Scientist: The target is the phosphotyrosine protein phosphatase I domain-containing protein from Clostridiales bacterium.

Target sequence: MQGNIKLCFICTGNTCRSFMAERIMKANLKKAGIDFVKVSSRGLNATGEMSAENACKALKSLGYPSTKRKSVALKKFDQKTLYVAMTTAHKNKVAGRVIEMKDLIGREIPDPYGQDLDTYTECAKIIESACKVLTEKLIRIGGEK

Starting minibinder: MNLAIFAGGKIHEQHPEPIDPDDPDKTSIEVTIKLNNGETIELILTEKAFQEIDYIVNTGDEEYEDLPPEEAYERLKKAIIKAYKKYN

Predicted structure:
């Protein structure tokens, strides 16, 4: 069975929120045994910067893979990808199939940029809650087949 | 939520895990790269090589979107090998 669903988390820089969301979602899917979903992340204004140090530390503290990587810009919209936006402002800049974190957990993901580790860790926990909801939805899709 | 089943995509990456999380200076990062043609590429990478190869894999669908699939896979593998030799 090939990767049948593409999910792409989106924020501005792809060094903080969408980077953390990708790492958390990949780990959740691996733990759930889901292999029909390809997870990626992009930034609307990404410039190839490395992941934020505090984003990596927050991931590590929660038990997720924390290796930093280069940010990736969202250059083209793929009609077959479901985009997951951190905020409504991000959603409004995406052409195509997009949901937002508010649809999953009732709130936007706050911007931790420039703030301390506690703020990044709180942000990661909010993202974790959204990823859990999304993983549960994907389990139901996989089970229906 | 409207999740589309995506049947395309030439490349996907498995989640990287460190081999020795207690010694980051000696950390080797195990990566499994699954291509949609069924091929699997397994690598043990330094942190620097991982950063470069992760970028190559993560952007491969966009970079090679206009190529026939067999050529796209060959170009991707060549780029991975080049980065491996340079940074690993």

Colleague: Every structure and outcome here is computed rather than measured.

Scientist: In which direction does A7N/N58W push predicted binding?

Colleague: Sharply downward. The binder's helix residue N58 hydrogen-bonds to target R42 through side chain and backbone, while loop residue A7 has no lasting contact. The variant cannot be placed reliably. Tryptophan may be too bulky there, though either replacement could be responsible.

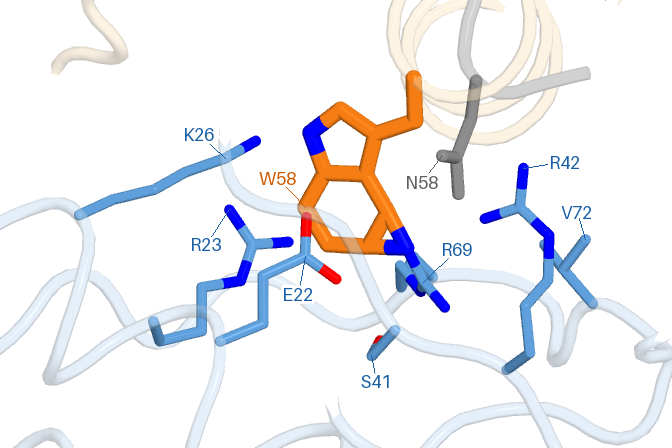
N58W near target R42 and R69, with the old side chain gray, the new one orange and target residues blue. These views use one predicted model apiece and draw its polar contacts as dashes; the description keeps to bonds found in a majority of the models.

Scientist: A4Y/Q51W: keep or toss?

Colleague: Toss; predicted binding worsens. Binder loop residue A4 grazes target K6, and helix residue Q51 rests against target M50. Two large rings might crowd those spots, but the variant's placement is too uncertain to tell.

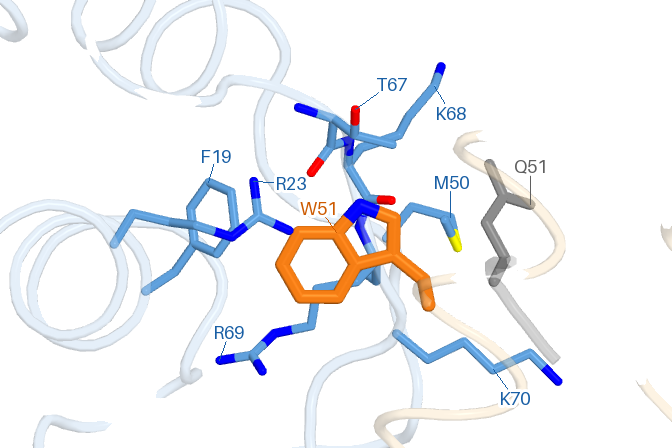
Q51W overlaid on the earlier pose, near target M50 and K68.

Scientist: Does binding survive L3A/D61V intact?

Colleague: No, it is predicted to weaken greatly, with no dependable pose. Binder L3, in a loop, has no regular target partner, but helix residue D61 forms a salt bridge with target K38. Valine cannot supply that charge, a plausible cause.

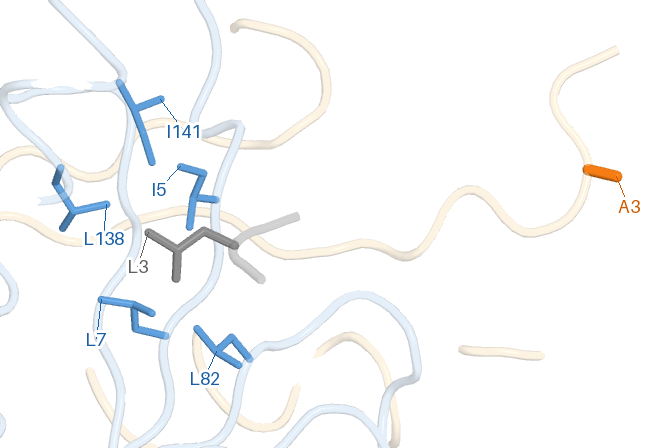
L3A overlaid on the earlier pose, near target I5 and I141.

Scientist: Briefly, what is the expected effect of L3Q/Q51H?

Colleague: Much diminished binding, and no trustworthy placement. A ring again replaces the flexible binder glutamine beside target M50. However, both L3 variants also fare badly, so that leucine could matter in ways its contacts don't reveal.

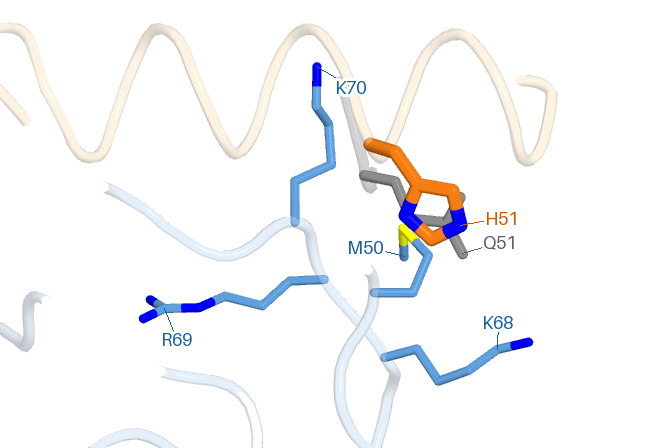
Q51H near target M50 and K70.

Scientist: What verdict would you give E17L/E65T?

Colleague: Very unfavourable; predicted binding plunges and the pose becomes uncertain. Binder strand residue E17 has no consistent contact, while loop residue E65 pairs with target K76. Threonine is short and neutral, so losing that salt bridge may contribute.

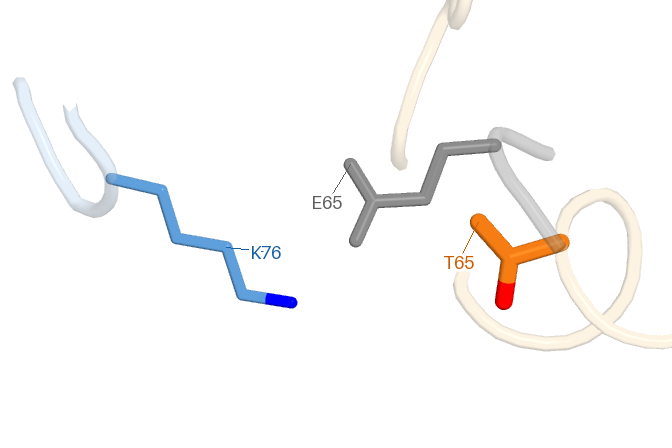
E65T overlaid on the earlier pose, near target K76.

Scientist: Which way does E13K/E52D move predicted binding?

Colleague: Far downward, leaving no reliable arrangement. Binder helix residue E52 forms a salt bridge with target K70, and aspartate keeps the charge with less reach. Strand residue E13 has no fixed partner, but making it positive may be costly near so many target lysines and arginines.

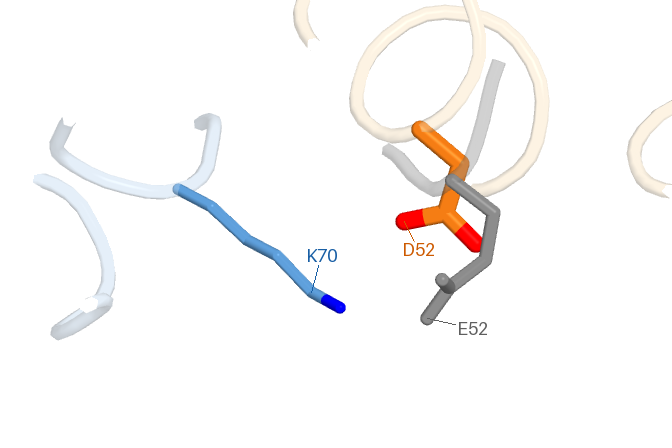
E52D overlaid on the earlier pose, near target K70.

Scientist: Keep or toss E47K/F50M?

Colleague: Toss; modelled binding is much worse. On the binder helix, E47 brushes target T67 and K68, and F50 lies against T67. The variant finds no convincing position. Repulsion between lysines or loss of the flat ring could explain that.

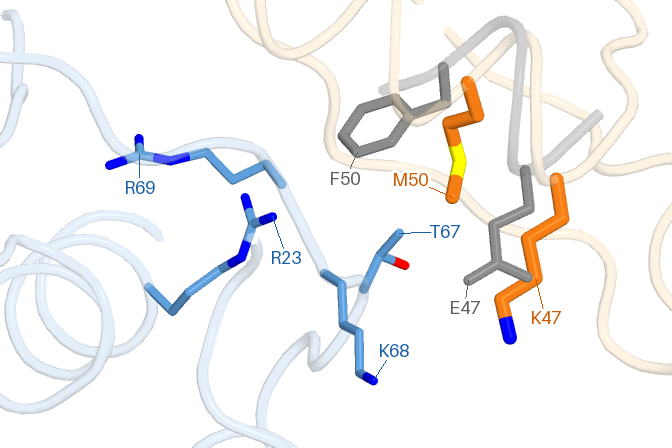
F50M and E47K near target R23, T67 and K68.

Scientist: Does binding come through E47A/N58H intact?

Colleague: No, the prediction falls steeply and the placement is doubtful. Alanine removes the binder's negative charge near target K68, and histidine's ring may disturb the hydrogen bonds to target R42. Their effects can't be separated.

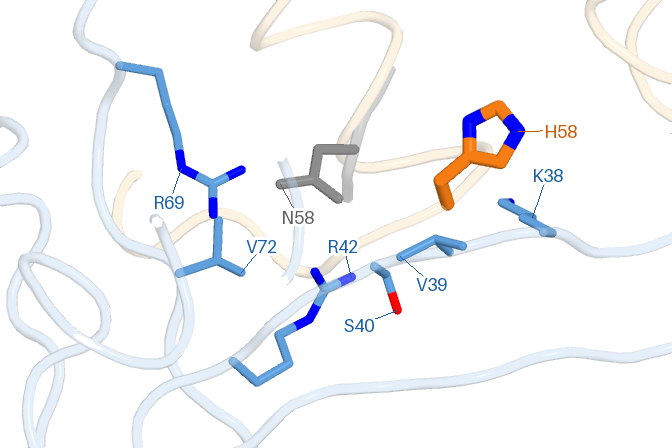
N58H overlaid on the earlier pose, near target S40 and R42.

Scientist: What should I expect from L3A/T59V?

Colleague: Far weaker predicted binding, without a credible pose. Binder helix residue T59 sits against target V72. Similarly sized valine should suit that contact, so the contacts don't explain the drop. L3A recurs here and may contribute.

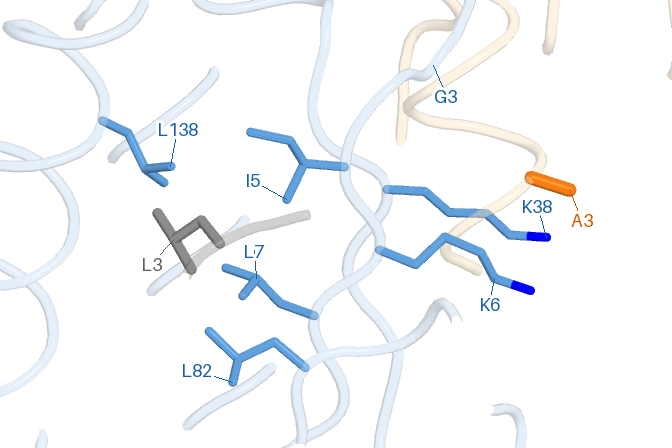
L3A overlaid on the earlier pose, near target I5 and L7.

Scientist: Your verdict on A7S/I29M?

Colleague: Neutral; predicted binding is about flat. The binder repositions, with S7 now skimming target K6 and K38. At strand position 29, methionine leans on target T67, which isoleucine only grazes. The running best remains the starting design.

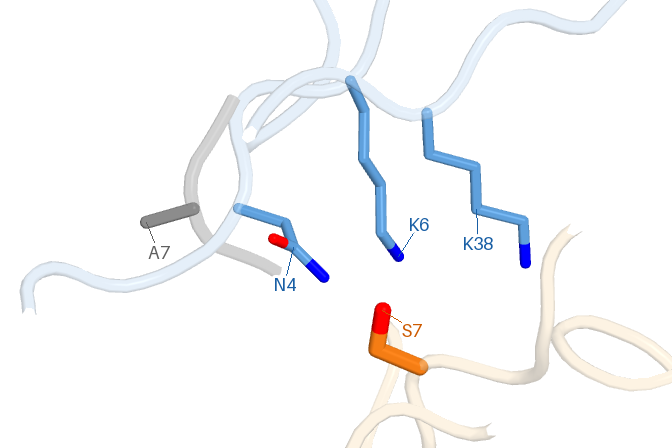
A7S near target N4, K6 and K38, with the old binder overlaid on the new pose.

Scientist: Where does I11V/E13Q send predicted binding?

Colleague: Downward. The binder sits differently, yet neither strand position holds a target contact before or after, so the contacts offer no explanation. Losing a negative charge near this positive surface is one possibility.

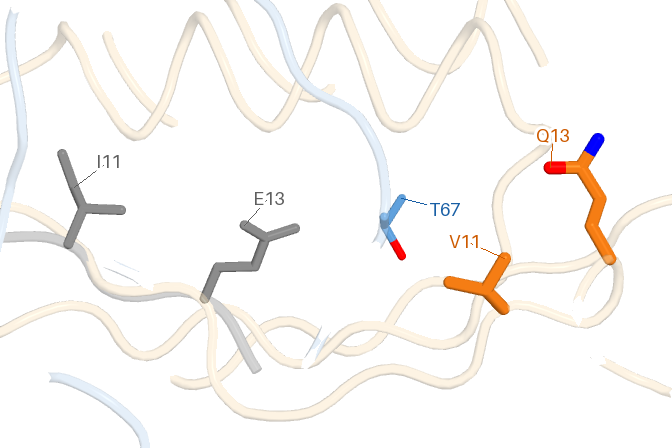
E13Q and I11V near target T67, with the old binder overlaid on the new pose.

Scientist: Is F6R/T59Q one to keep or toss?

Colleague: Toss; computed binding worsens greatly and no pose is dependable. Binder loop residue F6 rests on target N4, and arginine there may be repelled by nearby target K6. Glutamine also puts a longer polar group against target V72.

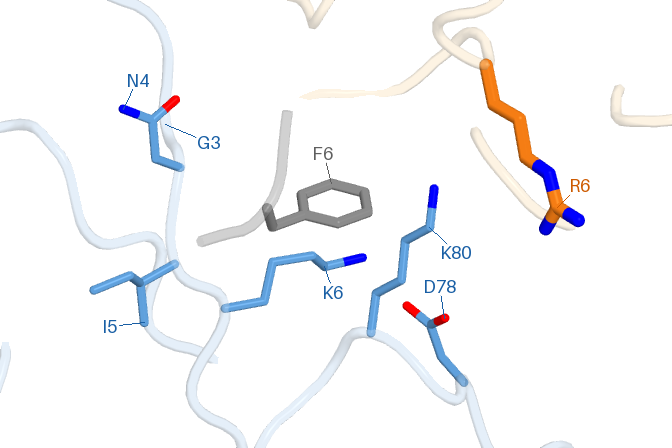
F6R overlaid on the earlier pose, near target N4, K6 and K80.

Scientist: Does binding withstand I29Q/E52Y?

Colleague: No, it is predicted to weaken severely, with the placement unresolved. Binder I29 only brushes target T67, while tyrosine cannot reproduce E52's salt bridge to target K70. Both E52 variants fare badly, suggesting that reach and charge matter, though neither comes alone.

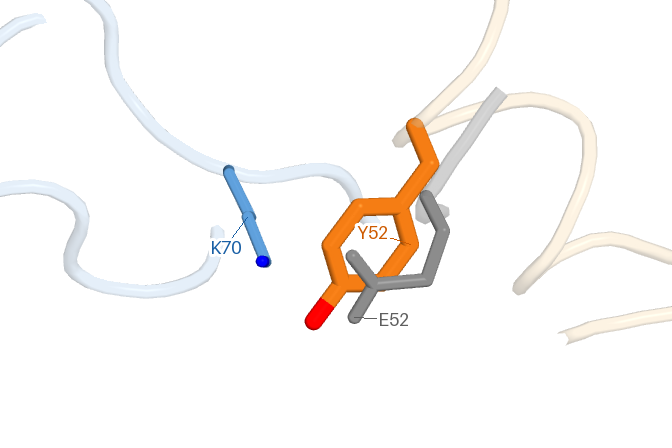
E52Y overlaid on the earlier pose, near target K70.

Scientist: In short, what is expected of F6E/N58Q?

Colleague: Essentially no effect on predicted binding. Binder E6 forms a salt bridge with target K6, while Q58 keeps only the backbone hydrogen bond to target R42. As the binder resettles, its E13 reaches target R23 and P65 and its D54 pairs with target R69, but its T59 leaves target V72. Gains and losses may cancel, and neither replacement is kept.

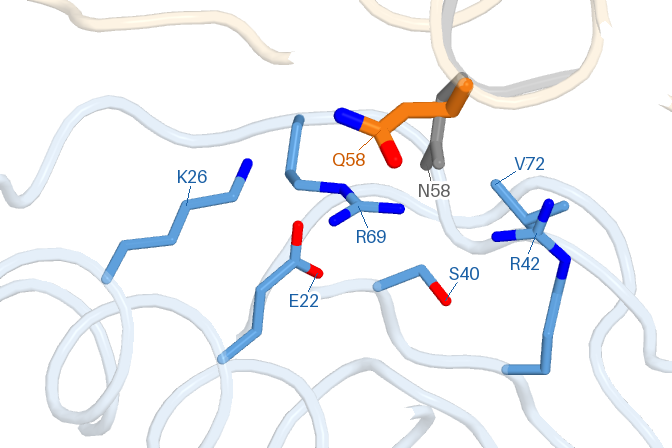
N58Q near target S40, R42 and R69.

Scientist: How do you judge K10R/F50Y?

Colleague: Favourable; predicted binding goes up. In an adjusted pose, binder Y50 keeps the ring against target T67 and adds a hydrogen bond to target R23, presumably through its hydroxyl. Strand residue R10 lies against target K38, where lysine has no lasting contact. Either could help, and both enter the running best.

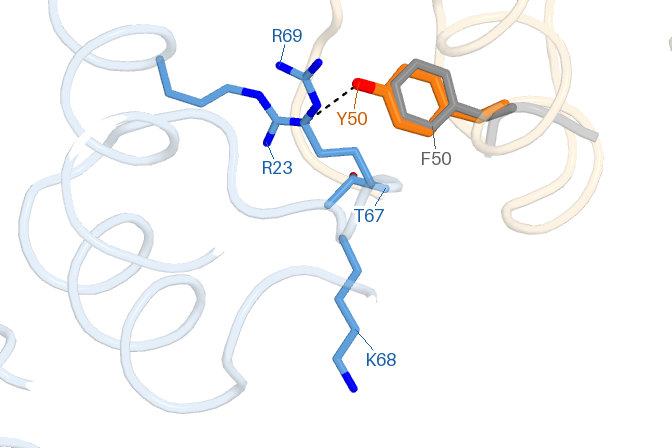
F50Y near target R23 and T67.

Scientist: In which direction does R10S/N36G push predicted binding?

Colleague: Upward. Binder S10 merely skims target K38, perhaps relieving repulsion between positive side chains. Loop position 36, previously without a regular contact, now grazes target N4. The binder moves so that its H12 meets target K26, its E13 hydrogen-bonds to target T67, and its Q51 bonds to target K68's backbone. Both replacements carry forward.

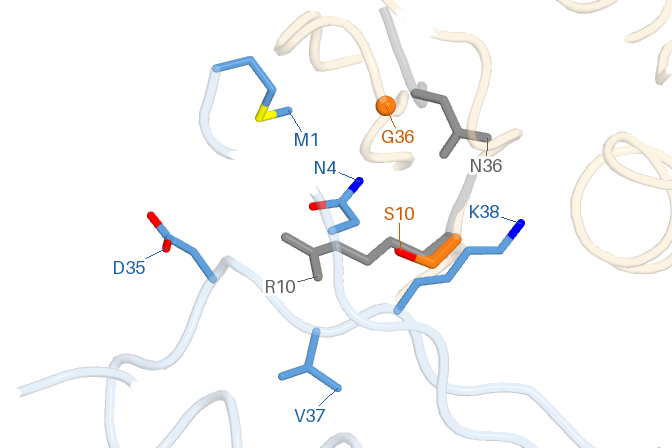
R10S and N36G near target N4 and K38.

Scientist: N2L/N58W: keep or toss?

Colleague: Toss; predicted binding drops heavily and the pose is unreliable. Binder loop residue N2 hardly reaches target Q2, whereas N58 hydrogen-bonds to target R42. Every ring tried at 58 accompanies a large loss, which suggests crowding.

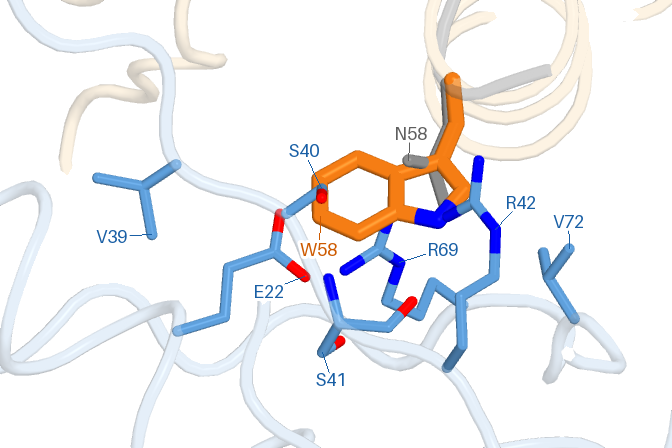
N58W overlaid on the earlier pose, near target R42 and V72.

Scientist: Does binding survive A7Q/P16K?

Colleague: Yes, and it is predicted to improve. Binder position 7 trades a backbone hydrogen bond with target K38 for a hydrogen bond and close contact with target N4. Strand residue P16 only brushes target G63, Y64 and P65, whereas lysine, long and able to donate hydrogen bonds, bonds to target T67. Binder E13 gains a bond to T67's backbone, while binder Q51 loses its bond to target K68. The pair shares the credit and joins the running best.

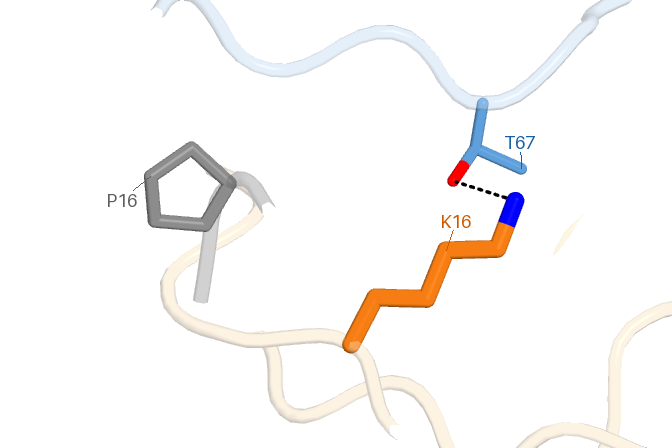
P16K near target T67, with the old binder overlaid on the new pose.

Scientist: What is the expected effect of D22N/N58D?

Colleague: About none on binding. Binder loop position 22 has no persistent contact either way. Binder D58 keeps the backbone bond to target R42 and forms salt bridges with R42 and R69, but approaches the target's negative E22, which may offset them. Neither replacement is kept.

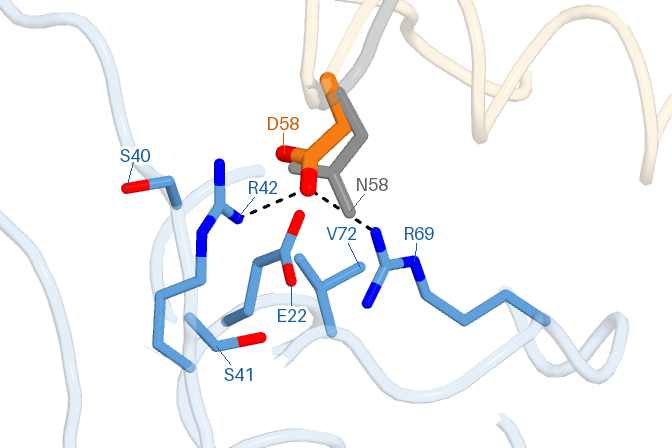
N58D near target E22, R42 and R69.

Scientist: Which design is best overall?

Colleague: The one carrying A7Q/K10S/P16K/N36G/F50Y. Its predicted binding is far better than the start's, and its interface is modelled with confidence.

Final sequence: MNLAIFQGGSIHEQHKEPIDPDDPDKTSIEVTIKLGNGETIELILTEKAYQEIDYIVNTGDEEYEDLPPEEAYERLKKAIIKAYKKYN

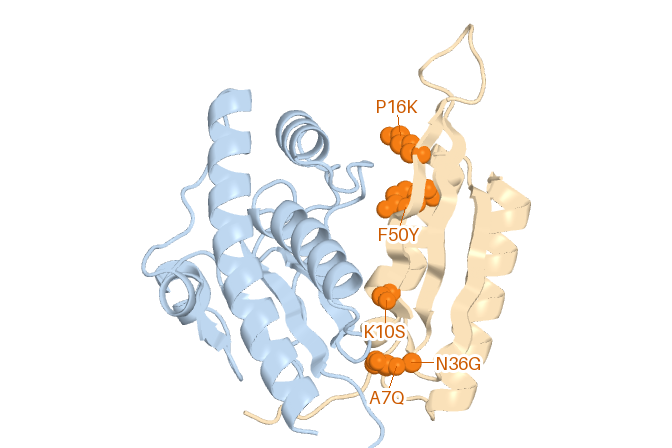
The final complex, target pale blue and binder pale orange, with side chains that differ from the start as orange spheres.

Scientist: What does this target want from a binder?

Colleague: The predictions favor acidic side chains facing its positive surface. Binder E13 pairs with target R23, D54 with R69, D61 with K6 and K38, E62 with R42, and E65 with K76.

They also favor well-placed hydrogen bonds. Binder Q7 reaches target N4, Q14 reaches K30, E13 and K16 reach T67, and Y50 reaches R23, while binder G9 and I11 make backbone bonds with target K38 and K26. Binder position 58, facing target R42, suits asparagine and appears to tolerate glutamine or aspartate, and small residues suit binder positions 10 and 36. For close packing, binder H12 meets target K26, Y50 meets T67, Q51 meets M50, Y55 meets K70 and V72, and T59 meets V72.

The predictions argue against rings at binder positions 51 and 58, positive charge at 6, 13 or 47, removing the acids at 61 or 65, and replacing L3 or E52. Because every replacement comes paired with another, each warning is an inference.